# Mutating a Minibinder Against a Bacteroidota Response Regulator

The target was a response regulator from Bacteroidota, or possibly one domain of it.

Target sequence: MSAPVTCFLIDDDEDDQELFTLALKKVDPTLTCVVADDCGEALEKLRKEETFMPKYIFLDLNMPRMHGKQCLMELKKIARIEHIPIIIYSTSSELKDIQETKALGASDFLTKPPLISTLTNRLAKLLYDRPAA

Starting binder sequence: SMSLFEQFVPMMGELMDLAKNDESYQRYLRENPEAARAYEDDVKDFKILMKKKRKRKRRKRRKR

The two are predicted to dock like this:
Amino acid sequence: MSAPVTCFLIDDDEDDQELFTLALKKVDPTLTCVVADDCGEALEKLRKEETFMPKYIFLDLNMPRMHGKQCLMELKKIARIEHIPIIIYSTSSELKDIQETKALGASDFLTKPPLISTLTNRLAKLLYDRPAA
Amino acid sequence: SMSLFEQFVPMMGELMDLAKNDESYQRYLRENPEAARAYEDDVKDFKILMKKKRKRKRRKRRKR
């Protein structure tokens, strides 16, 4: 039996965390979602837990204490996870944010859609290259 | 700026009102099964998320 695929969400908003987790389960109930409430927690986990290897990292830009662009730069310094795609997951749709985060090494930019069904479809396409059932 | 949840709640309120009171939206849902299915799922999930949010607020008040 293979290990479940893990998504790592870095987002400080409990309501948004619940919404993302619900959408992810609708895409595939075997997926595991691990959450960090801020970047410091996320960096500590990734630096200390060498067996923790999420398949995807979702990073919110608007977090207290450390802005998401700074967090992205710190994540990219961790050699062990260099191959793991970091997807920006933000309410922003500004071209500046999209361009800057891609220049900093983000693999993709996902603007948070306002409906769960829309989020579910976008996650299904991103993770499995198909629409949700 | 608004969080995703802060956008989701009023949008669902508007869609549910249209589904109850607006003939054009009701017809759209009848004529578009994929849209109707998405709407029904969103309503169900909205109720789940609102119930979870109310439980979190109650627990935070008790921790004072």

All structures and effects on binding described here came from computational prediction, not from laboratory measurement.

## Step 1: D17E

With D17E engineered into the binder, the target was predicted to find it an essentially unchanged partner. Position 17 lay in the binder's first helix, where neither aspartate nor glutamate made lasting contact with the target. The mutation kept the negative charge and added only a methylene group away from the interface, which probably explains its neutrality. The starting design remained the running best.

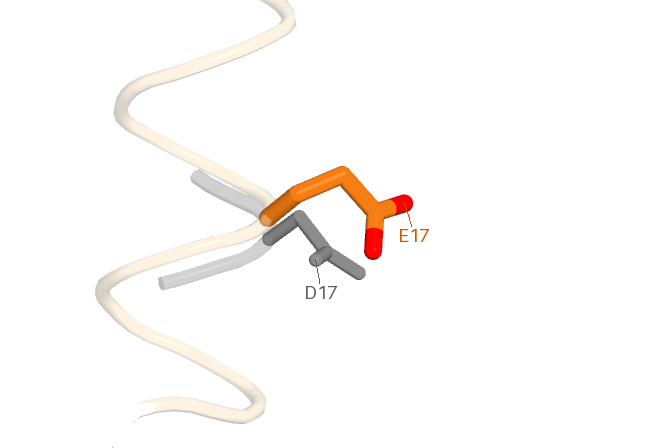
D17E, with the old side chain in gray and the new in orange; target residues, blue in the close-ups, are too distant to appear here. Here and below, any dashes link polar atoms that lie close in one sampled model; the text counts only contacts that most of the models share.

## Step 2: D42N

The D42N variant's predicted affinity for the target was lower than that of the running best. In the binder's third helix, D42 had rested against target L115 and S117 and formed hydrogen bonds to the backbone and side chain of S117. With asparagine there, the binder could not be placed reliably on the target. The two residues are nearly the same size, so the loss suggests a role for the carboxylate, a stronger hydrogen-bond acceptor than an amide. D42 was retained.

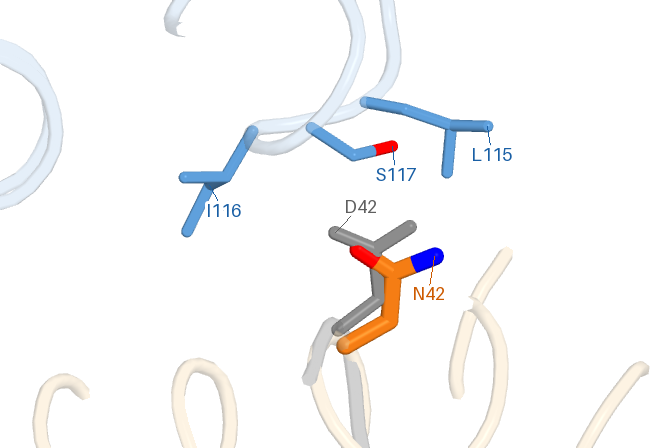
D42N beside target residues L115, I116 and S117.

## Step 3: L49H

Carrying L49H, the binder formed a modelled interaction that was far weaker than that of the running best. L49, in the third helix, had nestled among target E18, L19, L22 and I116, a largely hydrophobic patch. The variant yielded no dependable arrangement of the complex. Burying a polar imidazole among aliphatic side chains would probably cost it hydrogen bonds to water with little in return. The mutation was discarded.

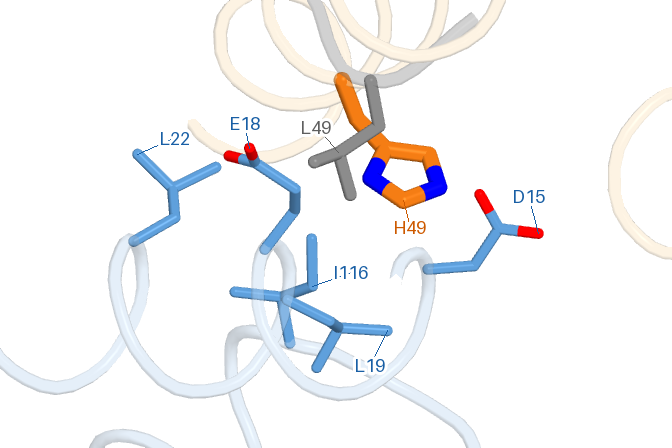
L49H overlaid on the earlier design's pose, with target D15, E18, L19, L22 and I116.

## Step 4: E6Q

The predicted effect of E6Q was stronger binding. Neither the glutamate nor the glutamine at this first-helix position touched the target consistently, so direct contacts did not explain the gain. One possibility is electrostatic: the binder's neighboring F5 sat against target D15 and D16, and removing a negative charge may have eased repulsion from that acidic stretch. The E6Q variant became the running best.

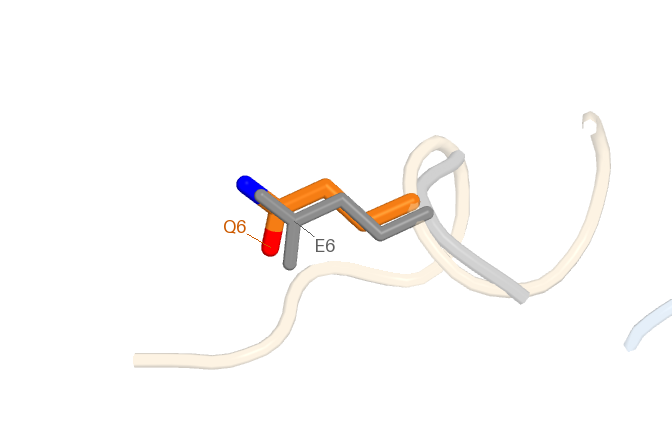
E6Q, with no target residue near enough to be drawn.

## Step 5: L4Q

L4Q improved the computed binding. Near the start of the binder's first helix, L4 had made a backbone hydrogen bond to target D16 and lain against L19, K112 and P114. Glutamine preserved all but the P114 contact, and it added hydrogen bonds to target Y89 and the backbone of P113. Meanwhile, the binder's F8 came into contact with target P114.

Glutamine's methylene groups can pack somewhat as leucine does, while its amide can both donate and accept hydrogen bonds. The gain plausibly came from satisfying polar groups that leucine could not. L4Q was carried forward alongside E6Q.

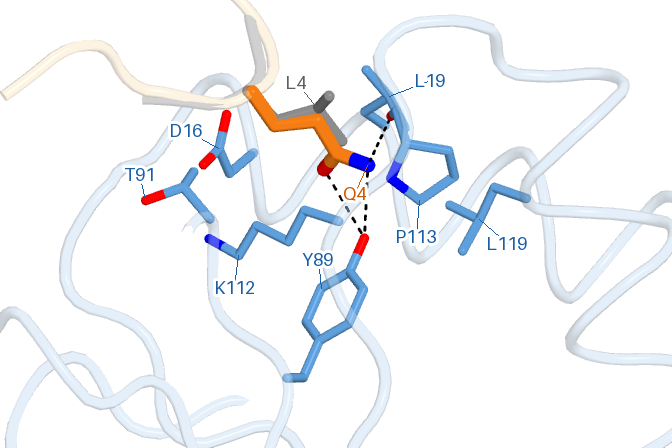
L4Q among target D16, L19, Y89, T91, K112, P113 and L119.

## Step 6: D45S

In the prediction, the D45S mutant looked like a large setback. D45, in the binder's third helix, had formed a salt bridge with target K26 while also touching L22 and I116. The serine variant had no well-defined binding mode. Shorter and uncharged, serine cannot form an ion pair with lysine, and it probably gave up some packing too. The running best kept D45.

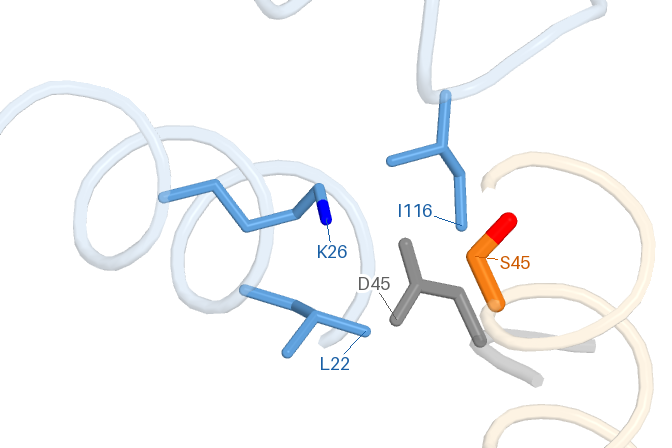
D45S superimposed on the earlier design's pose, near target L22, K26 and I116.

## Step 7: R56L

Once R56L was built in, the target was expected to find the binder a much looser partner. From the third helix, R56 had lain along target E14 and formed salt bridges with E14, D15 and E18. No trustworthy placement emerged for the variant. Arginine's broad, positive guanidinium group suits a cluster of carboxylates, whereas leucine presumably left their charge uncompensated. The mutation was dropped.

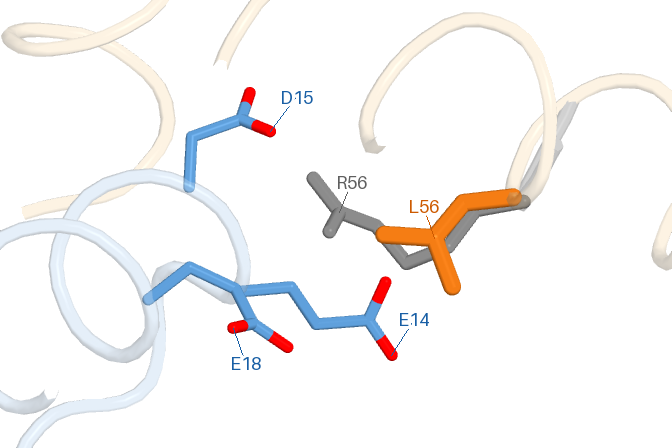
R56L laid onto the earlier design's pose, facing target E14, D15 and E18.

## Step 8: L15F

Compared with the running best, the L15F variant had a far lower computed affinity. The binder's L15, in the first helix, had only grazed target L115. Phenylalanine packed against both P114 and L115, but the binder shifted on the target. Its F8 gained contacts with target D16, K112 and P113, while its Q4 lost the backbone hydrogen bond to D16, the packing against L19 and the hydrogen bond to Y89.

The bulkier ring seems to have won local contact at the expense of better interactions farther along the helix. L15 stayed.

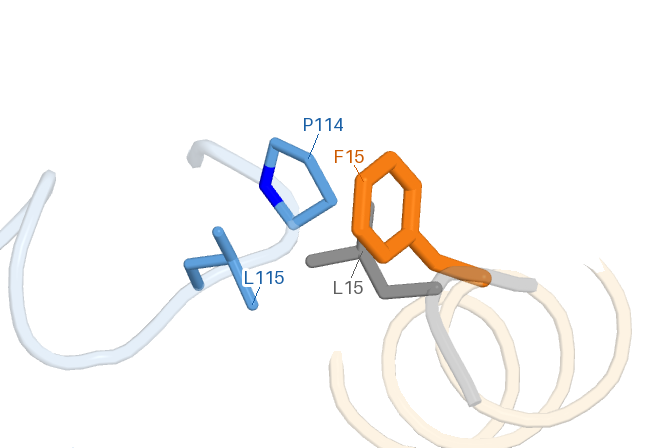
L15F beside target P114 and L115, with the old binder laid onto the new pose.

## Step 9: K53L

With K53L, the binder's predicted interaction with the target was much weaker than that of the running best. K53, in the third helix, had leaned on target D15 and formed a salt bridge with it. The leucine variant's position on the target was uncertain. Leucine can mimic the hydrocarbon stem of lysine but lacks its charged tip, so the ion pair was probably the important loss. The running best was unchanged.

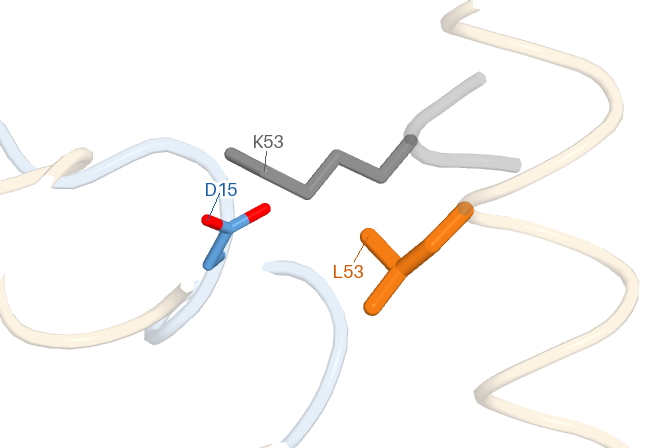
K53L next to target D15.

## Step 10: D42L

The expected result of D42L was much weaker binding. In the running best, the third helix's D42 touched target S117 and was hydrogen-bonded to its backbone and hydroxyl group. A leucine side chain can make no such bonds, and the variant could not be positioned with confidence. Asparagine, tried on an earlier design, had been less damaging, consistent with a site that prefers a charged acceptor and tolerates hydrocarbon poorly. Aspartate again stayed.

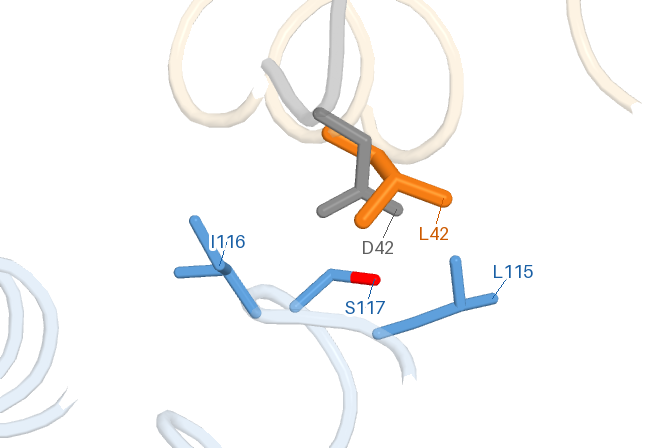
D42L overlaid on the earlier design's pose, with target L115, I116 and S117.

## Step 11: R56F

R56F sharply weakened the modelled binding. It removed the third-helix arginine that had paired with target E14, D15 and E18, and no convincing complex resulted. Phenylalanine is large and flat, yet it did not stand in for arginine, just as leucine had not. Together, the two variants suggest that this acidic patch needed positive charge more than bulk. R56 was kept.

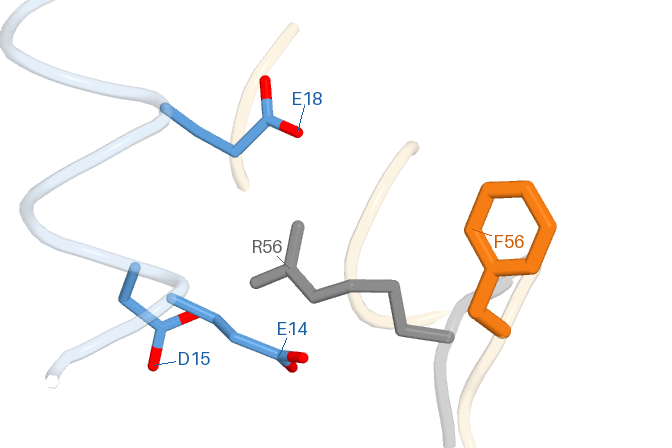
R56F superimposed on the earlier design's pose, opposite target E14, D15 and E18.

## Step 12: Q4R

As modelled, the Q4R mutant looked like a substantial loss. Arginine at this first-helix position preserved the backbone hydrogen bond to target D16, the bond to the backbone of P113 and the contact with K112. It also packed against P113 and P114, but lost the hydrogen bond to Y89 and the contact with L19. Elsewhere, binder S3 came to touch target D13, and binder F8 parted from target L19.

The longer, charged side chain apparently fitted the site poorly, and its proximity to target K112 may have added repulsion. Q4 remained in the running best.

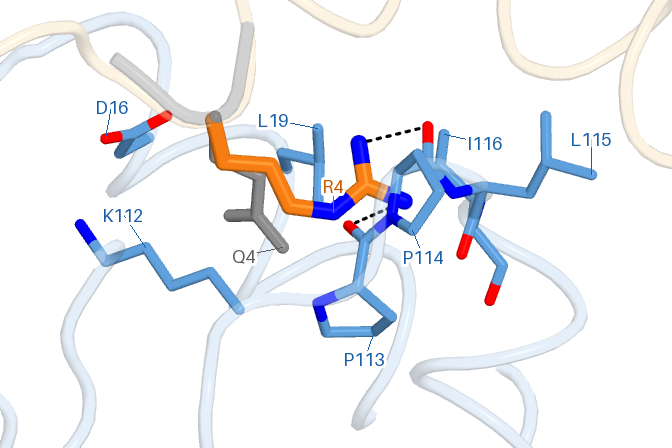
Q4R among target D16, L19, K112, P113, P114, L115 and I116.

## Step 13: K52G

With K52G introduced, the binder was predicted to be a far looser partner for the target. K52 had reached from the third helix to form a salt bridge with target E18, and the variant had no reliable docked arrangement. Glycine removes the side chain altogether and also tends to destabilize helices. Either effect could have contributed, and this step did not separate them. The mutation was not adopted.

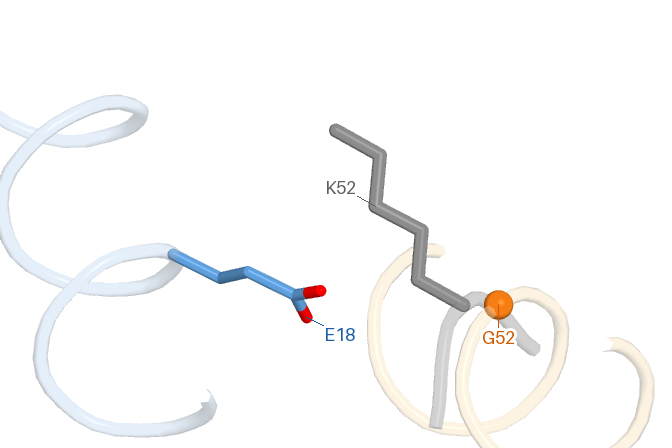
K52G beside target E18.

## Step 14: L49A

The L49A variant's expected affinity fell far below that of the running best. Alanine cut back the third-helix side chain that had packed against target E18, L19, L22 and I116, and the binder's placement became doubtful. Because alanine favors helices, lost packing is a likelier cause than a damaged fold. Taken with L49H, the result implies that the patch called for both sufficient size and nonpolar character. L49 was preserved.

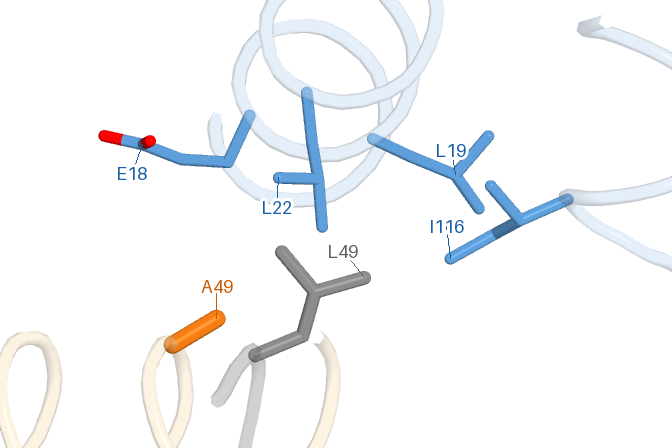
L49A laid onto the earlier design's pose, with target E18, L19, L22 and I116.

## Step 15: Q4D

Bearing Q4D, the binder made a computed interaction far weaker than that of the running best. Aspartate at this first-helix site kept the backbone hydrogen bond to target D16, the packing against L19 and K112, and the hydrogen bond to Y89. Only the bond to the backbone of P113 disappeared, in keeping with a shorter side chain that has no donor.

That loss alone seems insufficient, since the original leucine had also lacked the bond and trailed glutamine by less. A negative charge near target D16 may have added to the cost. With arginine also disfavored, the site appeared to prefer a neutral residue, and Q4 was retained.

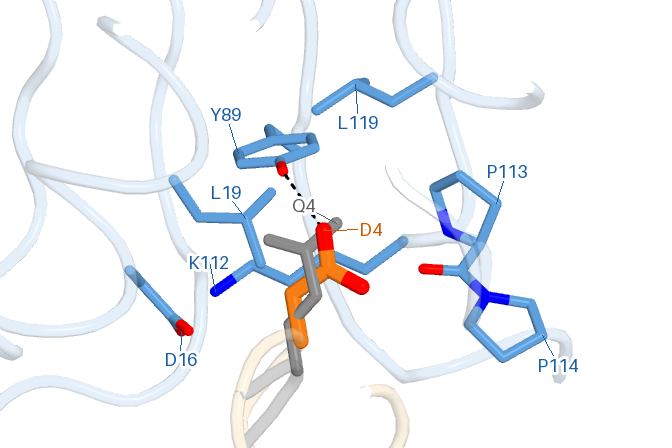
Q4D among target D16, L19, Y89, K112, P113, P114 and L119.

## Step 16: D45M

The predicted consequence of D45M was a steep drop in binding. Methionine might in principle have packed against target L22 and I116, as the third helix's D45 did, but it could not replace the salt bridge to K26. No credible binding mode was found. A small polar residue and a long hydrophobic one had now both fared badly here, pointing to the negative charge as the likely requirement. D45 stayed.

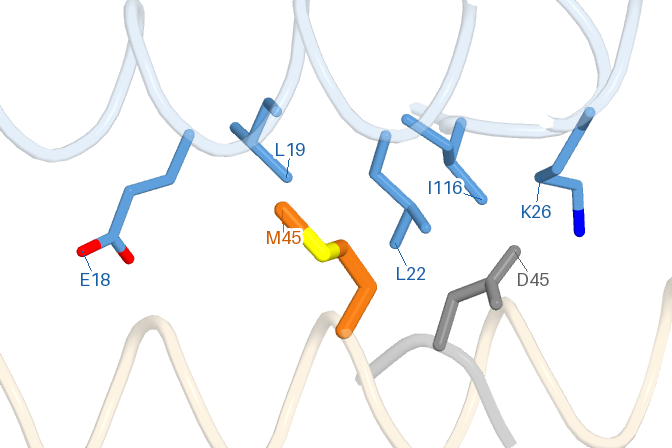
D45M near target E18, L19, L22, K26 and I116.

## Step 17: Q7R

Q7R strengthened the predicted binding. In the binder's first helix, Q7 had merely brushed target T91 and P114, whereas arginine settled against T91 and left P114. Its longer side chain may have reached that loop more effectively. Added positive charge could also have suited the target's acidic surface, although R7 formed no salt bridge with it. The mutation was carried forward.

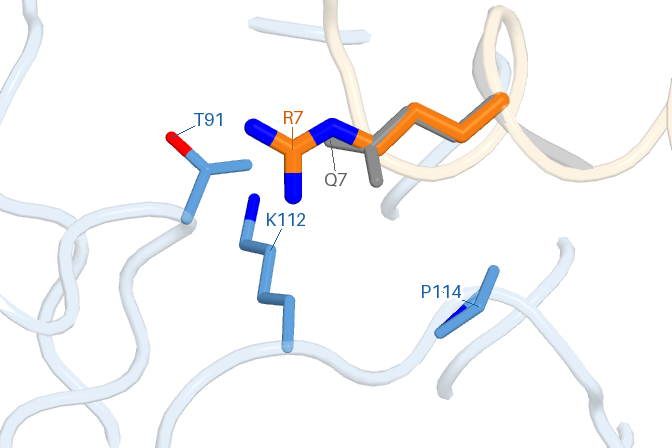
Q7R with target T91, K112 and P114.

## The design carrying L4Q, E6Q and Q7R

The best design overall combined L4Q, E6Q and Q7R, all in the first helix. It was predicted to bind far better than the starting design, and its interface was modelled with confidence.

Final binder sequence: SMSQFQRFVPMMGELMDLAKNDESYQRYLRENPEAARAYEDDVKDFKILMKKKRKRKRRKRRKR

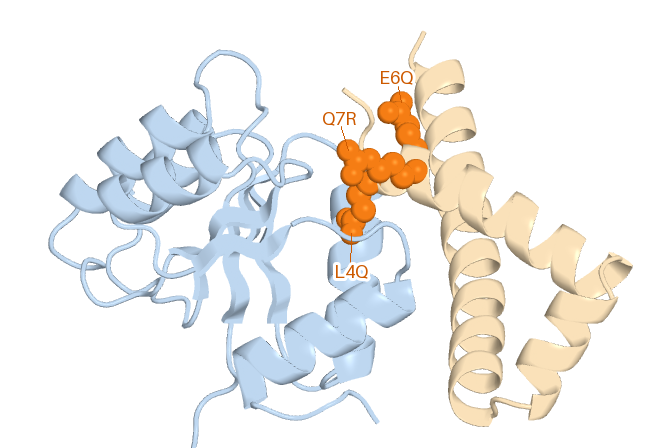
The whole final complex, with the target in pale blue, the binder in pale orange and the side chains changed by L4Q, E6Q and Q7R as orange spheres.

## What this target wanted from a binder

Along the binder's first helix, the predictions favored a neutral amide at position 4, able to bond with both target Y89 and the backbone of P113. They also preferred glutamine to glutamate at position 6, and arginine at position 7, against target T91. Binder F5 lay against target D15, while F8, M11 and L15 together covered target L19 and the stretch from P114 to I116. Positions 5, 8 and 11 were never varied, so their preferences remained untested.

Along the third helix, the predictions favored leucine at position 49, packed against target L19, L22 and I116, with charged residues on either side. On one side, aspartates at positions 42 and 45 engaged target S117 and K26, respectively. On the other, binder K52, K53, R56 and the untested K60 met the acidic patch of target E14, D15 and E18.

The changes to avoid, by these predictions, were neutralizing the third helix's charged contacts, making position 49 small or polar, placing either charge at position 4, and enlarging position 15 to phenylalanine, which added local contact but displaced the binder.